The starting design is an antibody Fv that sits on the oleate-induced peroxisomal protein POX18 from Candida maltosa, covering the end of a helix and the loop and strand that follow it. The effects on binding are predictions made by evaluating computer-built interfaces, so neither structures nor outcomes are measured.

Target: SVEVDGFNASPLFKELHEGLADKSKAEEAVKAVNAVIVITLKNKEGKEQSWVLDLKKAGTLAKVDGAAPKGDVQLILKDVDFVKLANNKVNGQKLFMNGKLKVKGNMMKATAIESVFKKLDPRPKL

Starting design: VH: QVQLVQSGAEVKKPGASVKVSCKAFGYTNTADYVHWVRQAPGQGLEWVGWIFTEMGITNYAQKFQGRVTMTRDTSISTAYMELSRLRSDDTAVYYCARFHDGYYGRYIWGQGTMVTVSS VL: DIQMTQSPSSVSASVGDRVTIACRASESIDNDLNWYQQRPGKAPQLLIYAASTLESGVPSRFSGSGSGTDFTLTINSLQPEDFATYYCQQNYEVPTTFGGGTKLEIK

The two are predicted to dock like this:
Amino acid sequence: SVEVDGFNASPLFKELHEGLADKSKAEEAVKAVNAVIVITLKNKEGKEQSWVLDLKKAGTLAKVDGAAPKGDVQLILKDVDFVKLANNKVNGQKLFMNGKLKVKGNMMKATAIESVFKKLDPRPKL
Amino acid sequence: QVQLVQSGAEVKKPGASVKVSCKAFGYTNTADYVHWVRQAPGQGLEWVGWIFTEMGITNYAQKFQGRVTMTRDTSISTAYMELSRLRSDDTAVYYCARFHDGYYGRYIWGQGTMVTVSS
Amino acid sequence: DIQMTQSPSSVSASVGDRVTIACRASESIDNDLNWYQQRPGKAPQLLIYAASTLESGVPSRFSGSGSGTDFTLTINSLQPEDFATYYCQQNYEVPTTFGGGTKLEIK
């Protein structure tokens, strides 16, 4: 399972995982992104959890058990800010300029996460 | 475990420049924002800007735009703040601050560097 | 920019007293508020982050509350080491901004 208790992002990860089960959507996302994106979130209790979004070969999303892999880019931010990003309440540039988004690795690939939400998250953006 | 150590006090004349260093120890994630905050004697705290060490990207408070330059050397885990065209009202303690490694919203502060600008 | 208004600017109190310090943001900052203690000649020391979470090693006589725009630091049963200046800080956006400080003095 990609859901983790204590993280507001869990429903989002569930939707992304289910979206990637559609082979056509997975192949489209891999073609569009061509990167392994590691997402590391911190919740209000200070717990840290990572997920690997492999949109370079596999077209999969997995929860990380143990140390997060390197990936092409690692995005590190608060759980609640990741949810705001996915709901179009804030964009990645604003989070970064406000010091709310740490980026490790290929900065050019960091913006791809927003297109992933657009392609794979069917939930309303209110 | 985690710590920020700053360079020593400096005395400068008006018009000169100063460069303050901030070295990080005990951090496991080197990709981070290093903030700079100053405090004039008897006054409150004022944000100067940040540098994101992975890429060297900076964001300066408008008041300091054109006079401050922030840089870093990732090989020695050190960030720098240089303030040019110093004036007497730049006299302050300059602090660096970073989030505590792995913890939400928790700043760790350096010990401060006193910069005195006098003729 | 988000302005942080801190009150009172000074408090005179005795050991054992309960002190409350207020901090108001000019717009909502959710719970992105820190409280610091600063002794003369020293760097600010984090007491509370995320409005109400006590930093490791900080005595339980310190507590924080509030969200949105109105925040409070409470010090129960003041000790001699608590006489210092206290600052709030919003970490919601840059520039990160601080309250003007509250000097807590012994009566």
């Amino acid at each position: 399972s990609v859901e983790v208790d204590g993280f507001n992002a869990s429903p989002l990860f569930k939707e992304l995982h289910e979206g990637l089960a559609d082979k056509s959507k997975a192949e489209e996302a891999v073609k569009a992104v061509n990167a392994v994106i590691v997402i590391t979130l911190k919740n209000k209790e200070g717990k840290e959890q990572s997920w690997v979004l492999d949109l370079k070969k596999a077209g999969t999303l997995a929860k990380v058990d143990g140390a997060a892999p390197k990936g092409d880019v690692q995005l590190i931010l608060k759980d609640v800010d990741f949810v705001k990003l996915a709901n179009n309440k804030v964009n990645g540039q604003k989070l970064f300029m406000n010091g709310k988004l740490k980026v490790k690795g290929n900065m050019m690939k960091a913006t791809a996460i927003e297109s992933v939400f657009k392609k794979l998250d069917p939930r309303p953006k209110l | 475990q985690v710590q920020l150590v700053q360079s020593g006090a400096e005395v400068k004349k008006p018009g000169a420049s100063v460069k303050v260093s901030c070295k990080a120890f005990g951090y496991t994630n080197t990709a981070d924002y290093v903030h700079w905050v100053r405090q004039a004697p008897g006054q409150g705290l004022e944000w100067v800007g940040w540098i994101f060490t992975e890429m060297g990207i900076t964001n300066y408070a408008q008041k300091f735009q054109g006079r401050v330059t922030m840089t870093r050397d990732t090989s020695i885990s050190t960030a720098y703040m240089e303030l040019s065209r110093l004036r007497s009202d730049d006299t302050a303690v300059y602090y660096c601050a970073r989030f505590h490694d792995g913890y939400y919203g928790r700043y760790i502060w350096g010990q401060g560097t006193m910069v005195t600008v006098s003729s | 920019d988000i302005q942080m208004t801190q009150s009172p600017s000074s408090v005179s109190a005795s050991v054992g007293d309960r002190v409350t310090i207020a901090c108001r943001a000019s717009e909502s900052i959710d719970n992105d508020l820190n409280w610091y203690q600063q002794r003369p000649g020293k760097a600010p020391q984090l007491l509370i982050y995320a409005a109400s979470t006590l930093e490791s090693g900080v005595p339980s006589r310190f507590s924080g509350s509030g969200s949105g725009t109105d925040f409070t630091l409470t010090i129960n049963s003041l000790q001699p080491e608590d006489f210092a200046t206290y600052y709030c800080q919003q970490n919601y956006e840059v520039p990160t901004t601080f309250g003007g400080g509250t000097k807590l003095e012994i009566k």

Binder residues carry H: (heavy chain) or L: (light chain), and target residues have no prefix. Numbering is sequential along each chain and follows no antibody scheme.

H:Y33, H:W50, H:F52 and H:I57 gather around F96, while H:M55 lies against V103 and M107. Lysines border this hydrophobic patch, and aspartates pair with them: H:D32 with K102, L:D30 with K84, and L:D32 with K78 and K100. Each variant is made from the best design so far, called the working design, and compared with it.

H:M55→V shortens the CDR-H2 methionine that rests on V103 and M107. This variant is predicted to keep its affinity, and the working design is unchanged. Valine reaches only M107, but H:F52 now touches that residue too, which may compensate.

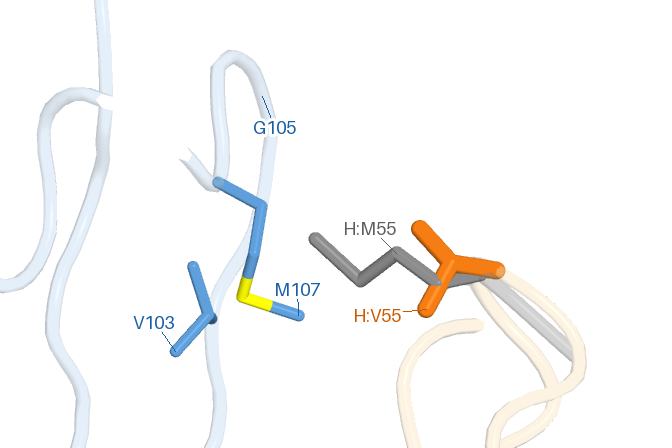
H:M55→V beside V103, G105 and M107, with the old side chain gray, the new one orange and target residues blue. Dashes in these pictures mark polar contacts in a single prediction; the description keeps to bonds found in a majority of the models.

H:G102→Q + L:E93→H + L:V94→Q alters both CDR3 loops. H:G102 grazes K42 and G46, L:E93 grazes N98 and K100, and L:V94 leans on N98 and hydrogen-bonds to it through the backbone. Versus the working design, this is probably a far weaker binder. The model cannot place it reliably, so no contacts explain the loss.

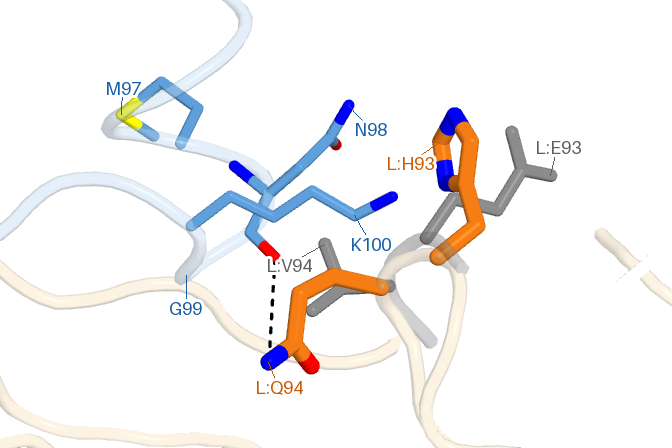
L:V94→Q + L:E93→H near M97, N98, G99 and K100.

L:V94→S puts a small polar side chain where valine lies against N98. With this replacement, the binder is expected to hold the target as before, and valine stays. Serine keeps the backbone bond to N98 and adds a hydrogen bond to the M97 backbone. H:W50 loses its own bond there and its contact with F96, so gains and losses may cancel.

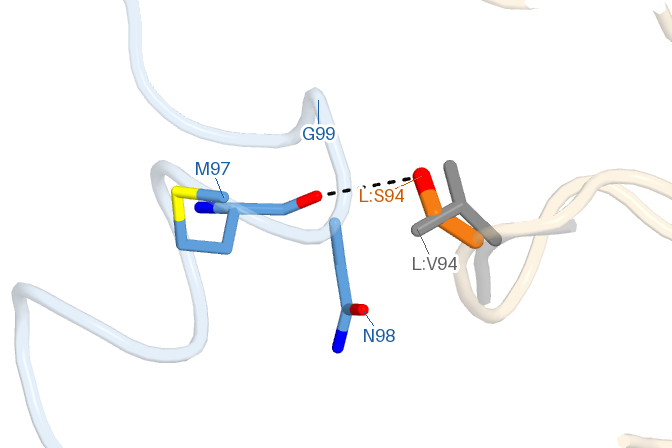
L:V94→S beside M97, N98 and G99.

H:N29→Y + H:N59→Q + L:D32→W enlarges three side chains. H:N29 skims I76 and K104, H:N59 touches M97 and bonds to its backbone, and L:D32 bridges K78 and K100. Predicted affinity comes out far behind the working design, with no dependable placement on the target. Swapping an acid between lysines for a bulky neutral ring is a plausible cause, though that replacement is not tested alone.

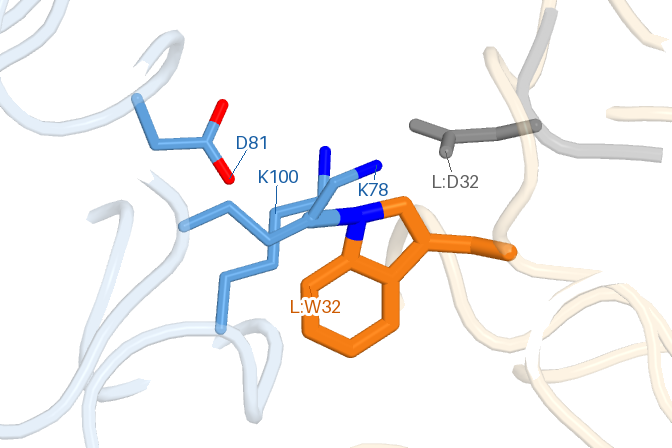
L:D32→W with K78, D81 and K100.

H:D32→W + H:Y104→Q replaces the acid paired with K102 and the CDR-H3 tyrosine lying on K78. The prediction here is much worse binding. Tryptophan still touches K102 but cannot form the salt bridge, and glutamine moves to K42. New hydrogen bonds appear elsewhere, while H:Y33 comes off L101 and H:W50 off F96. The lost charge pair and looser aromatic packing may both contribute.

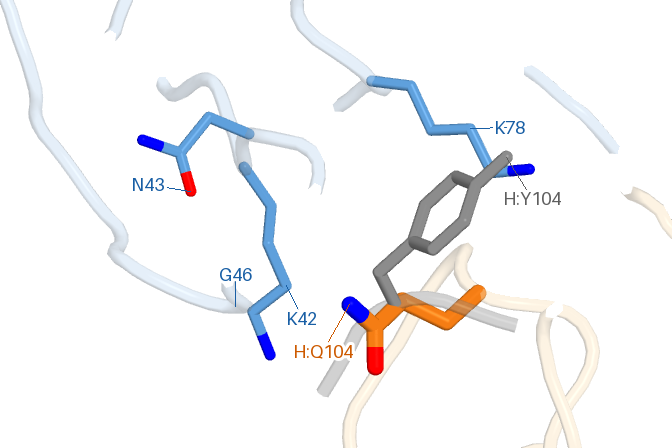
H:Y104→Q among K42, N43, G46 and K78.

H:A31→S + H:E54→Q changes an alanine resting on K104 and a glutamate that only brushes V103, K104 and G105. The variant retains about the same computed affinity and is not carried forward. Serine hydrogen-bonds to the backbone of V103 and glutamine to that of G105, while H:Y104 shifts from K78 toward K100, L101 and K102. Such bonds may do little more than replace bonds to water.

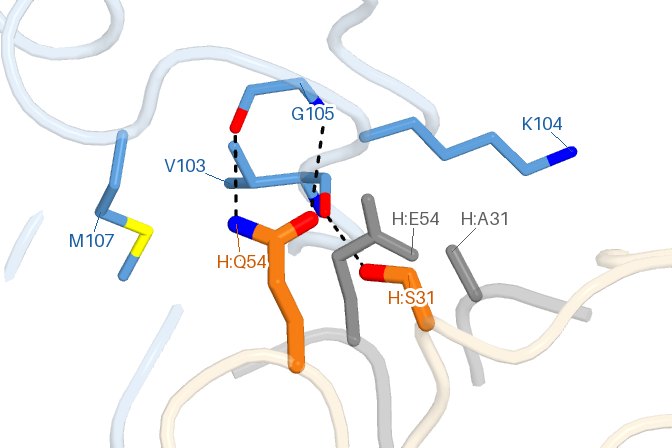
H:A31→S + H:E54→Q alongside V103, K104, G105 and M107.

H:F52→Y + H:Y104→P + L:S52→D spans three loops. H:F52 lies against F96, K102 and V103, H:Y104 against K78, and L:S52 has no lasting contact. Versus the working design, this variant is probably the stronger binder, and all three replacements are carried forward. Tyrosine keeps the ring on F96 and K102 and hydrogen-bonds to the V103 backbone. Proline still meets K78, and aspartate forms a salt bridge with K44, which L:A50 now touches too. Either new polar contact could help, but the gain belongs to the set.

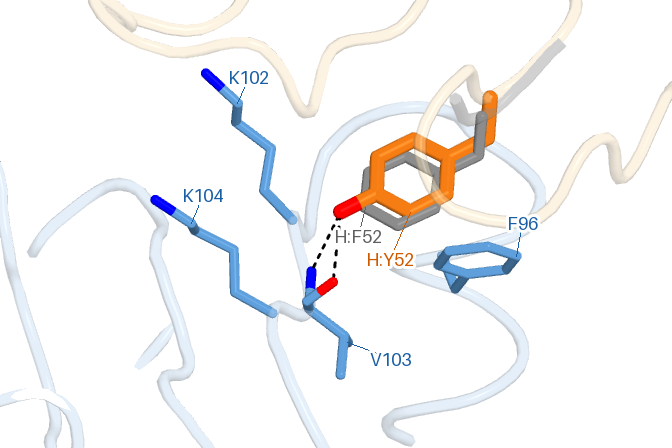
H:F52→Y with F96, K102, V103 and K104.

H:N29→W + H:E54→L + H:M55→Y adds hydrophobic surface along the target strand. H:N29 skims I76, K102 and K104, H:E54 skims V103 and G105, and H:M55 rests on V103 and M107. With these in place, modelled binding is much as before, so the working design stands. Leucine reaches K104, and tyrosine touches M107 and bonds to the G105 backbone, but tryptophan finds no steady partner. Lost CDR-H3 contacts with K42 and K44 may offset the additions.

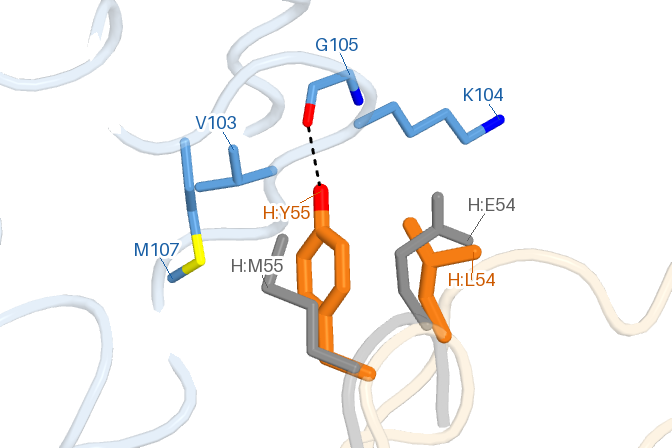
H:E54→L + H:M55→Y near V103, K104, G105 and M107.

H:Y33→F + L:Y92→D + L:V94→I changes residues around the end of the target helix. H:Y33 lies on F96, G99 and L101 and hydrogen-bonds to the backbones of F96 and L101. L:Y92 and L:V94 make backbone bonds to K100 and N98, respectively. Computed affinity falls far behind the working design. The light-chain bonds persist and L:D92 pairs with K84 and K100, but phenylalanine cannot make tyrosine's hydrogen bonds, and H:D32 loses its salt bridge to K102. These heavy-chain losses may outweigh the new charge pairs.

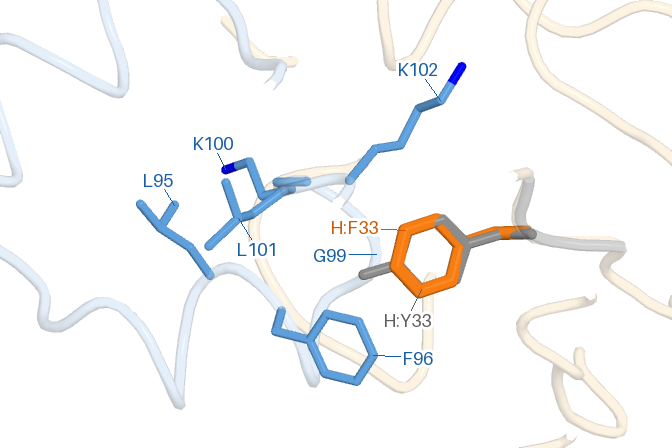
H:Y33→F against the target stretch from L95 to K102.

H:Y33→F alone removes just the hydroxyl that bonds to the F96 and L101 backbones. In short, it is predicted to bind far worse. The ring still covers F96, G99 and L101 and also meets K102, while H:D32 packs less on K102 and H:M55 leaves V103. In this working design, the hydroxyl seems to anchor the ring and its neighbours, and its removal could account for the previous result.

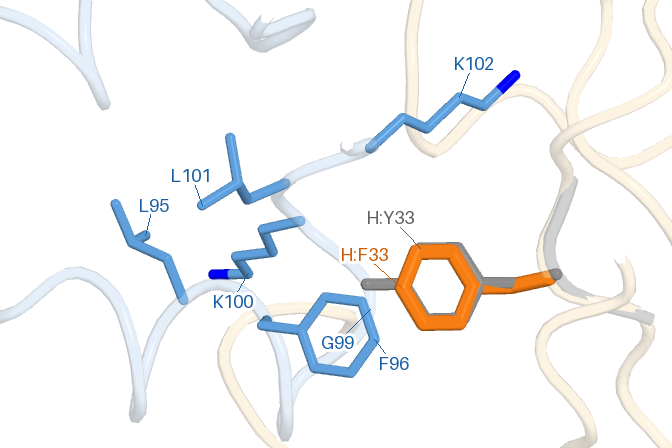
H:Y33→F with F96, G99, L101, K102 and nearby target residues.

H:W50→L replaces the tryptophan that covers F96 and M97 and hydrogen-bonds to the M97 backbone. The variant loses predicted affinity. Leucine only brushes M97 and G99, probably because it is too small to fill the indole's space, and its side chain has no hydrogen-bond donor.

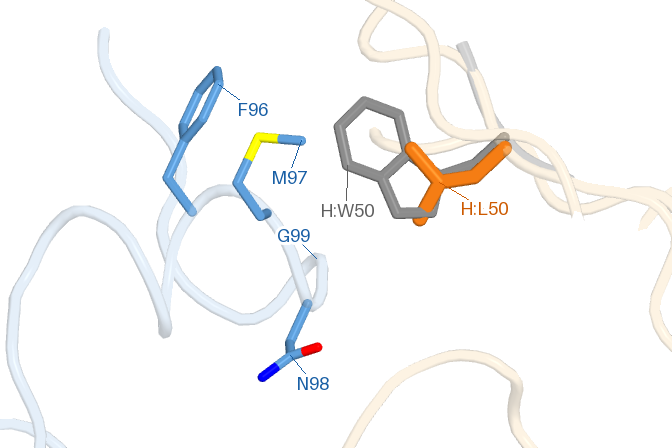
H:W50→L beside F96, M97, N98 and G99.

H:W50→L + L:E93→Y combines that replacement over F96 and M97 with one at a glutamate that grazes N98 and K100. Against the working design, this is probably a much weaker binder. No trustworthy bound structure emerges. Since the drop exceeds that of H:W50→L alone, the tyrosine seems to add a cost, perhaps through bulk or the loss of negative charge near K100.

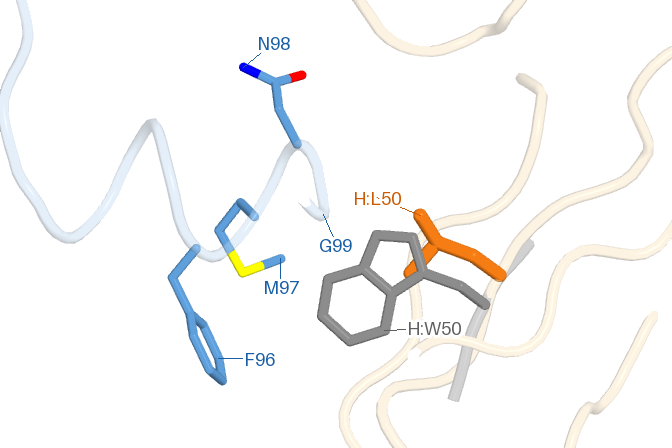
H:W50→L facing the target stretch from F96 to G99.

H:M55→F puts an aromatic ring where methionine meets V103 and M107. With it, the binder is expected to hold the target slightly more tightly, and it joins the working design. Phenylalanine touches the same residues, so the contacts give no clear reason, though a more rigid side chain may suit this hydrophobic spot a little better.

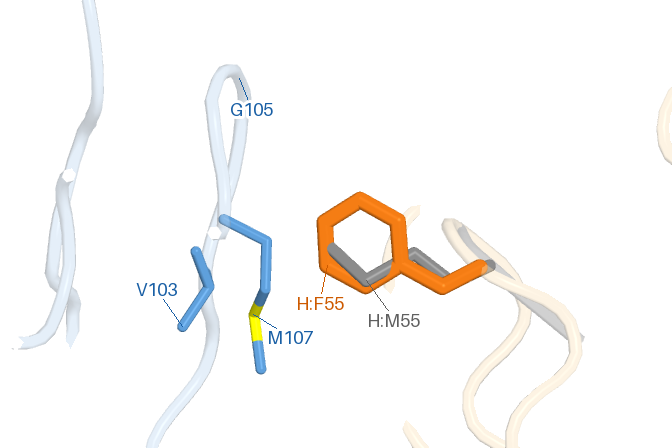
H:M55→F beside V103, G105 and M107.

H:Y52→F + L:Y92→D removes the hydroxyl bonded to the V103 backbone and replaces a tyrosine whose backbone bonds to K100. Predicted affinity comes out even, and neither replacement is kept. Phenylalanine lies on F96, K102 and V103, while aspartate keeps the backbone bond and adds a salt bridge to K100. That may balance the missing hydroxyl and reduced packing on N43 and K44, or each change may matter little.

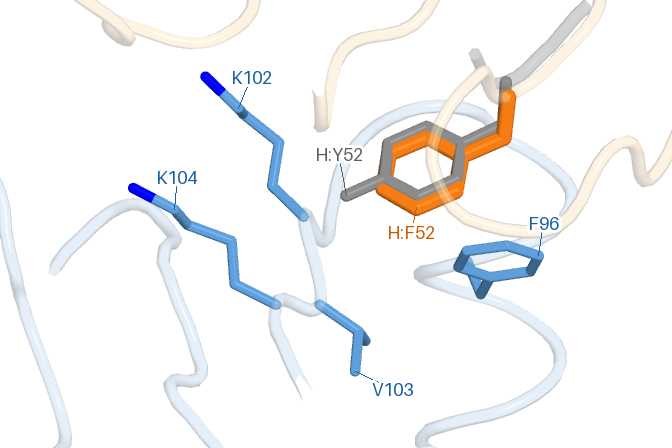
H:Y52→F with F96, K102, V103 and K104.

H:Y33→F + L:D52→S + L:V94→S changes the tyrosine bonded to F96 and L101, the aspartate paired with K44, and the valine on N98. The upshot is far worse predicted binding. The tyrosine's hydrogen bonds and the K44 salt bridge disappear, and L:S94 bonds to the M97 backbone in place of H:W50. The earlier single replacements point to H:Y33→F more than L:V94→S, and the lost salt bridge may add to the cost.

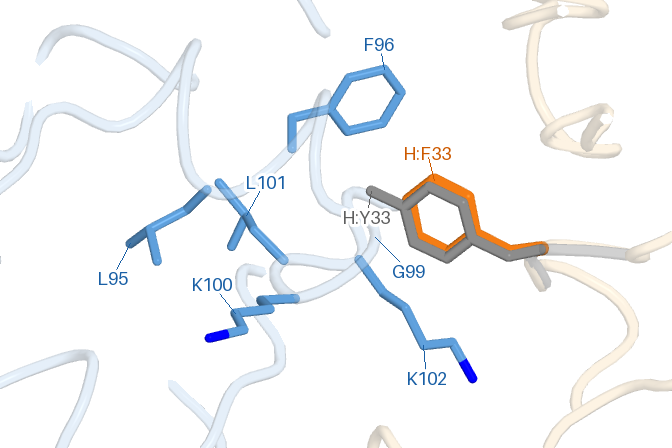
H:Y33→F amid L95, F96, G99, K100, L101 and K102.

L:D30→Q neutralizes the CDR-L1 acid that pairs with K84. The variant keeps its modelled affinity, and aspartate stays. Glutamine hydrogen-bonds to the same lysine, suggesting that a neutral polar partner is enough there.

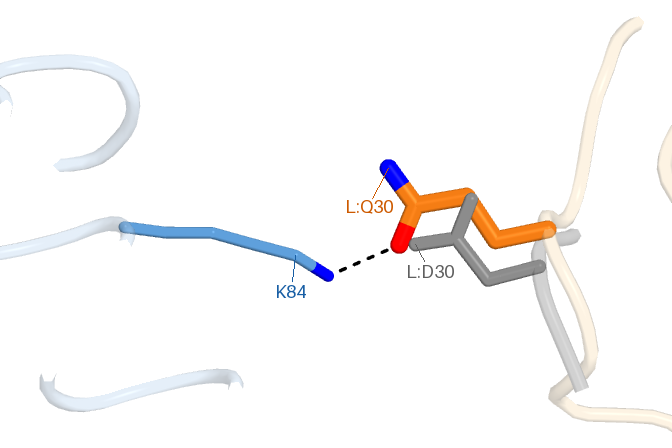
L:D30→Q next to K84.

H:F99→D + L:N91→V changes CDR3 residues that make only glancing contact, with G99 and K100 respectively. Versus the working design, this is probably the stronger binder, and both replacements are carried forward. Aspartate lies against K102 and forms a salt bridge, joining H:D32 at that lysine, while valine still hardly meets K100. The new charge pair is the likelier explanation, although neither replacement is tested alone.

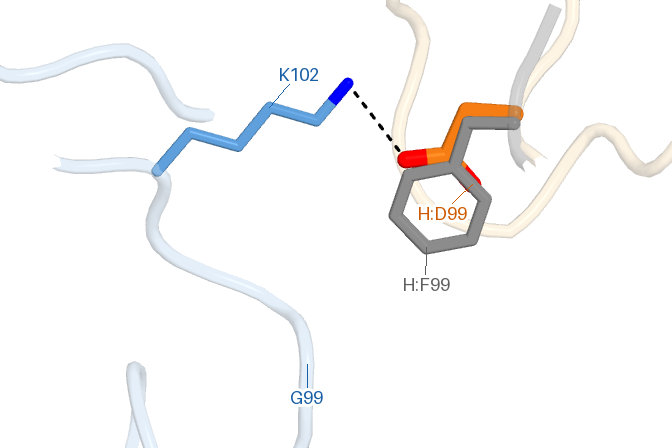
H:F99→D with target residues G99 and K102.

H:Y33→F + H:F55→Y removes the hydroxyl bonded to F96 and L101 and adds one to the ring on V103 and M107. With both in place, the binder is expected to bind as before, and the working design stands. H:F33 keeps its packing without the bonds, while H:Y55 keeps its packing and bonds to the V103 and G105 backbones. These bonds, or the H:D99 salt bridge now present, may cover a loss that is costly in earlier backgrounds.

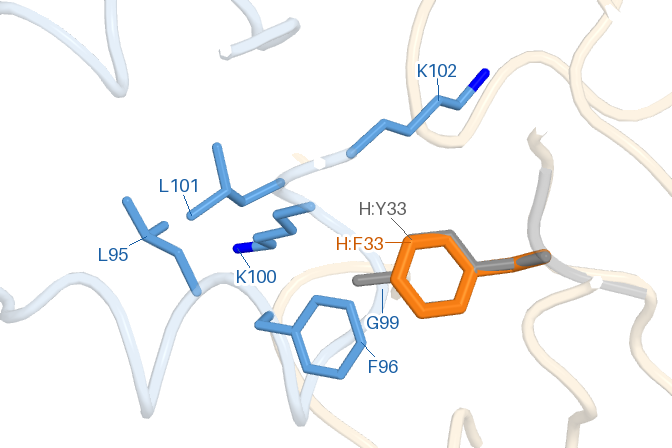
H:Y33→F near F96, G99, L101, K102 and their neighbours.

H:Y52→W enlarges the ring that lies on F96 and K102 and bonds to the V103 backbone. Its computed affinity comes out behind the working design. Tryptophan touches V103 without the hydrogen bond, and H:F55 loses contact with that valine. Since phenylalanine can be tolerated here without the bond, crowding is the more likely cause.

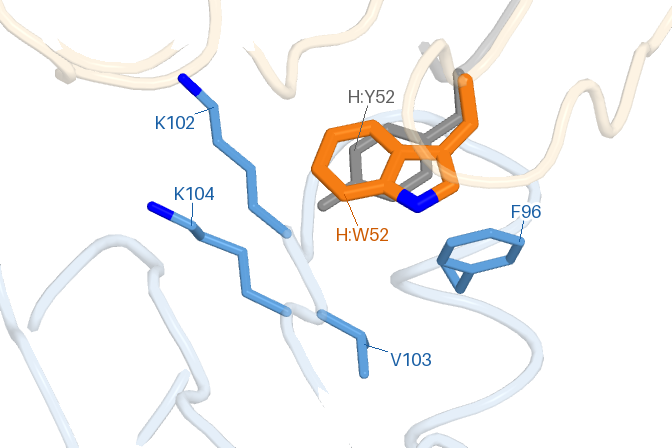
H:Y52→W beside F96, K102, V103 and K104.

The best design overall carries H:F52→Y + H:M55→F + H:F99→D + H:Y104→P + L:S52→D + L:N91→V. It is predicted to bind far better than the starting design, and its interface is modelled with confidence.

Final design: VH: QVQLVQSGAEVKKPGASVKVSCKAFGYTNTADYVHWVRQAPGQGLEWVGWIYTEFGITNYAQKFQGRVTMTRDTSISTAYMELSRLRSDDTAVYYCARDHDGYPGRYIWGQGTMVTVSS VL: DIQMTQSPSSVSASVGDRVTIACRASESIDNDLNWYQQRPGKAPQLLIYAADTLESGVPSRFSGSGSGTDFTLTINSLQPEDFATYYCQQVYEVPTTFGGGTKLEIK

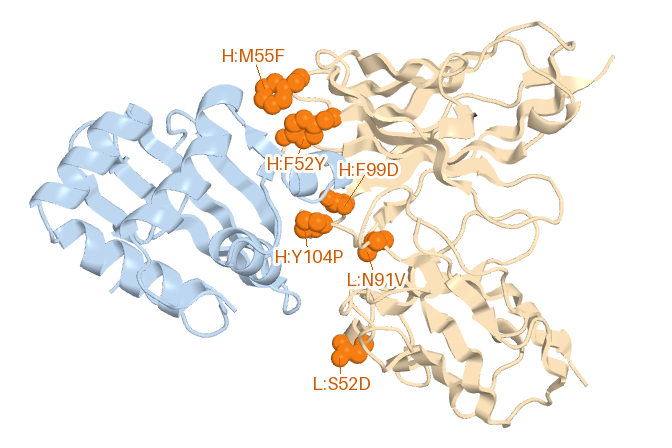
The whole final complex, with the target pale blue, the binder pale orange and side chains that differ from the start as orange spheres.

The predictions favor an aromatic cluster over F96, M97, V103 and M107 that also hydrogen-bonds to the target's exposed backbone. That means tyrosine at H:33, tryptophan at H:50, tyrosine or perhaps phenylalanine at H:52, and, by a slight margin, phenylalanine at the tolerant H:55. Around the cluster they favor acids facing lysines: H:D32 and H:D99 at K102, L:D32 at K78 and K100, and L:D52 at K44, although the support for each comes from combined replacements. A neutral polar side chain serves at L:30, and L:94 accepts valine or serine.

The predictions argue against shrinking H:W50 to leucine, enlarging H:Y52 to tryptophan, or removing the H:Y33 hydroxyl without compensation elsewhere. Variants that put tryptophan at H:32 or L:32, or a ring at L:93, also fare badly, always alongside other replacements. Extra hydrogen bonds or bulk at the rim often leave predicted affinity unchanged, so a new contact has to be weighed against those it displaces.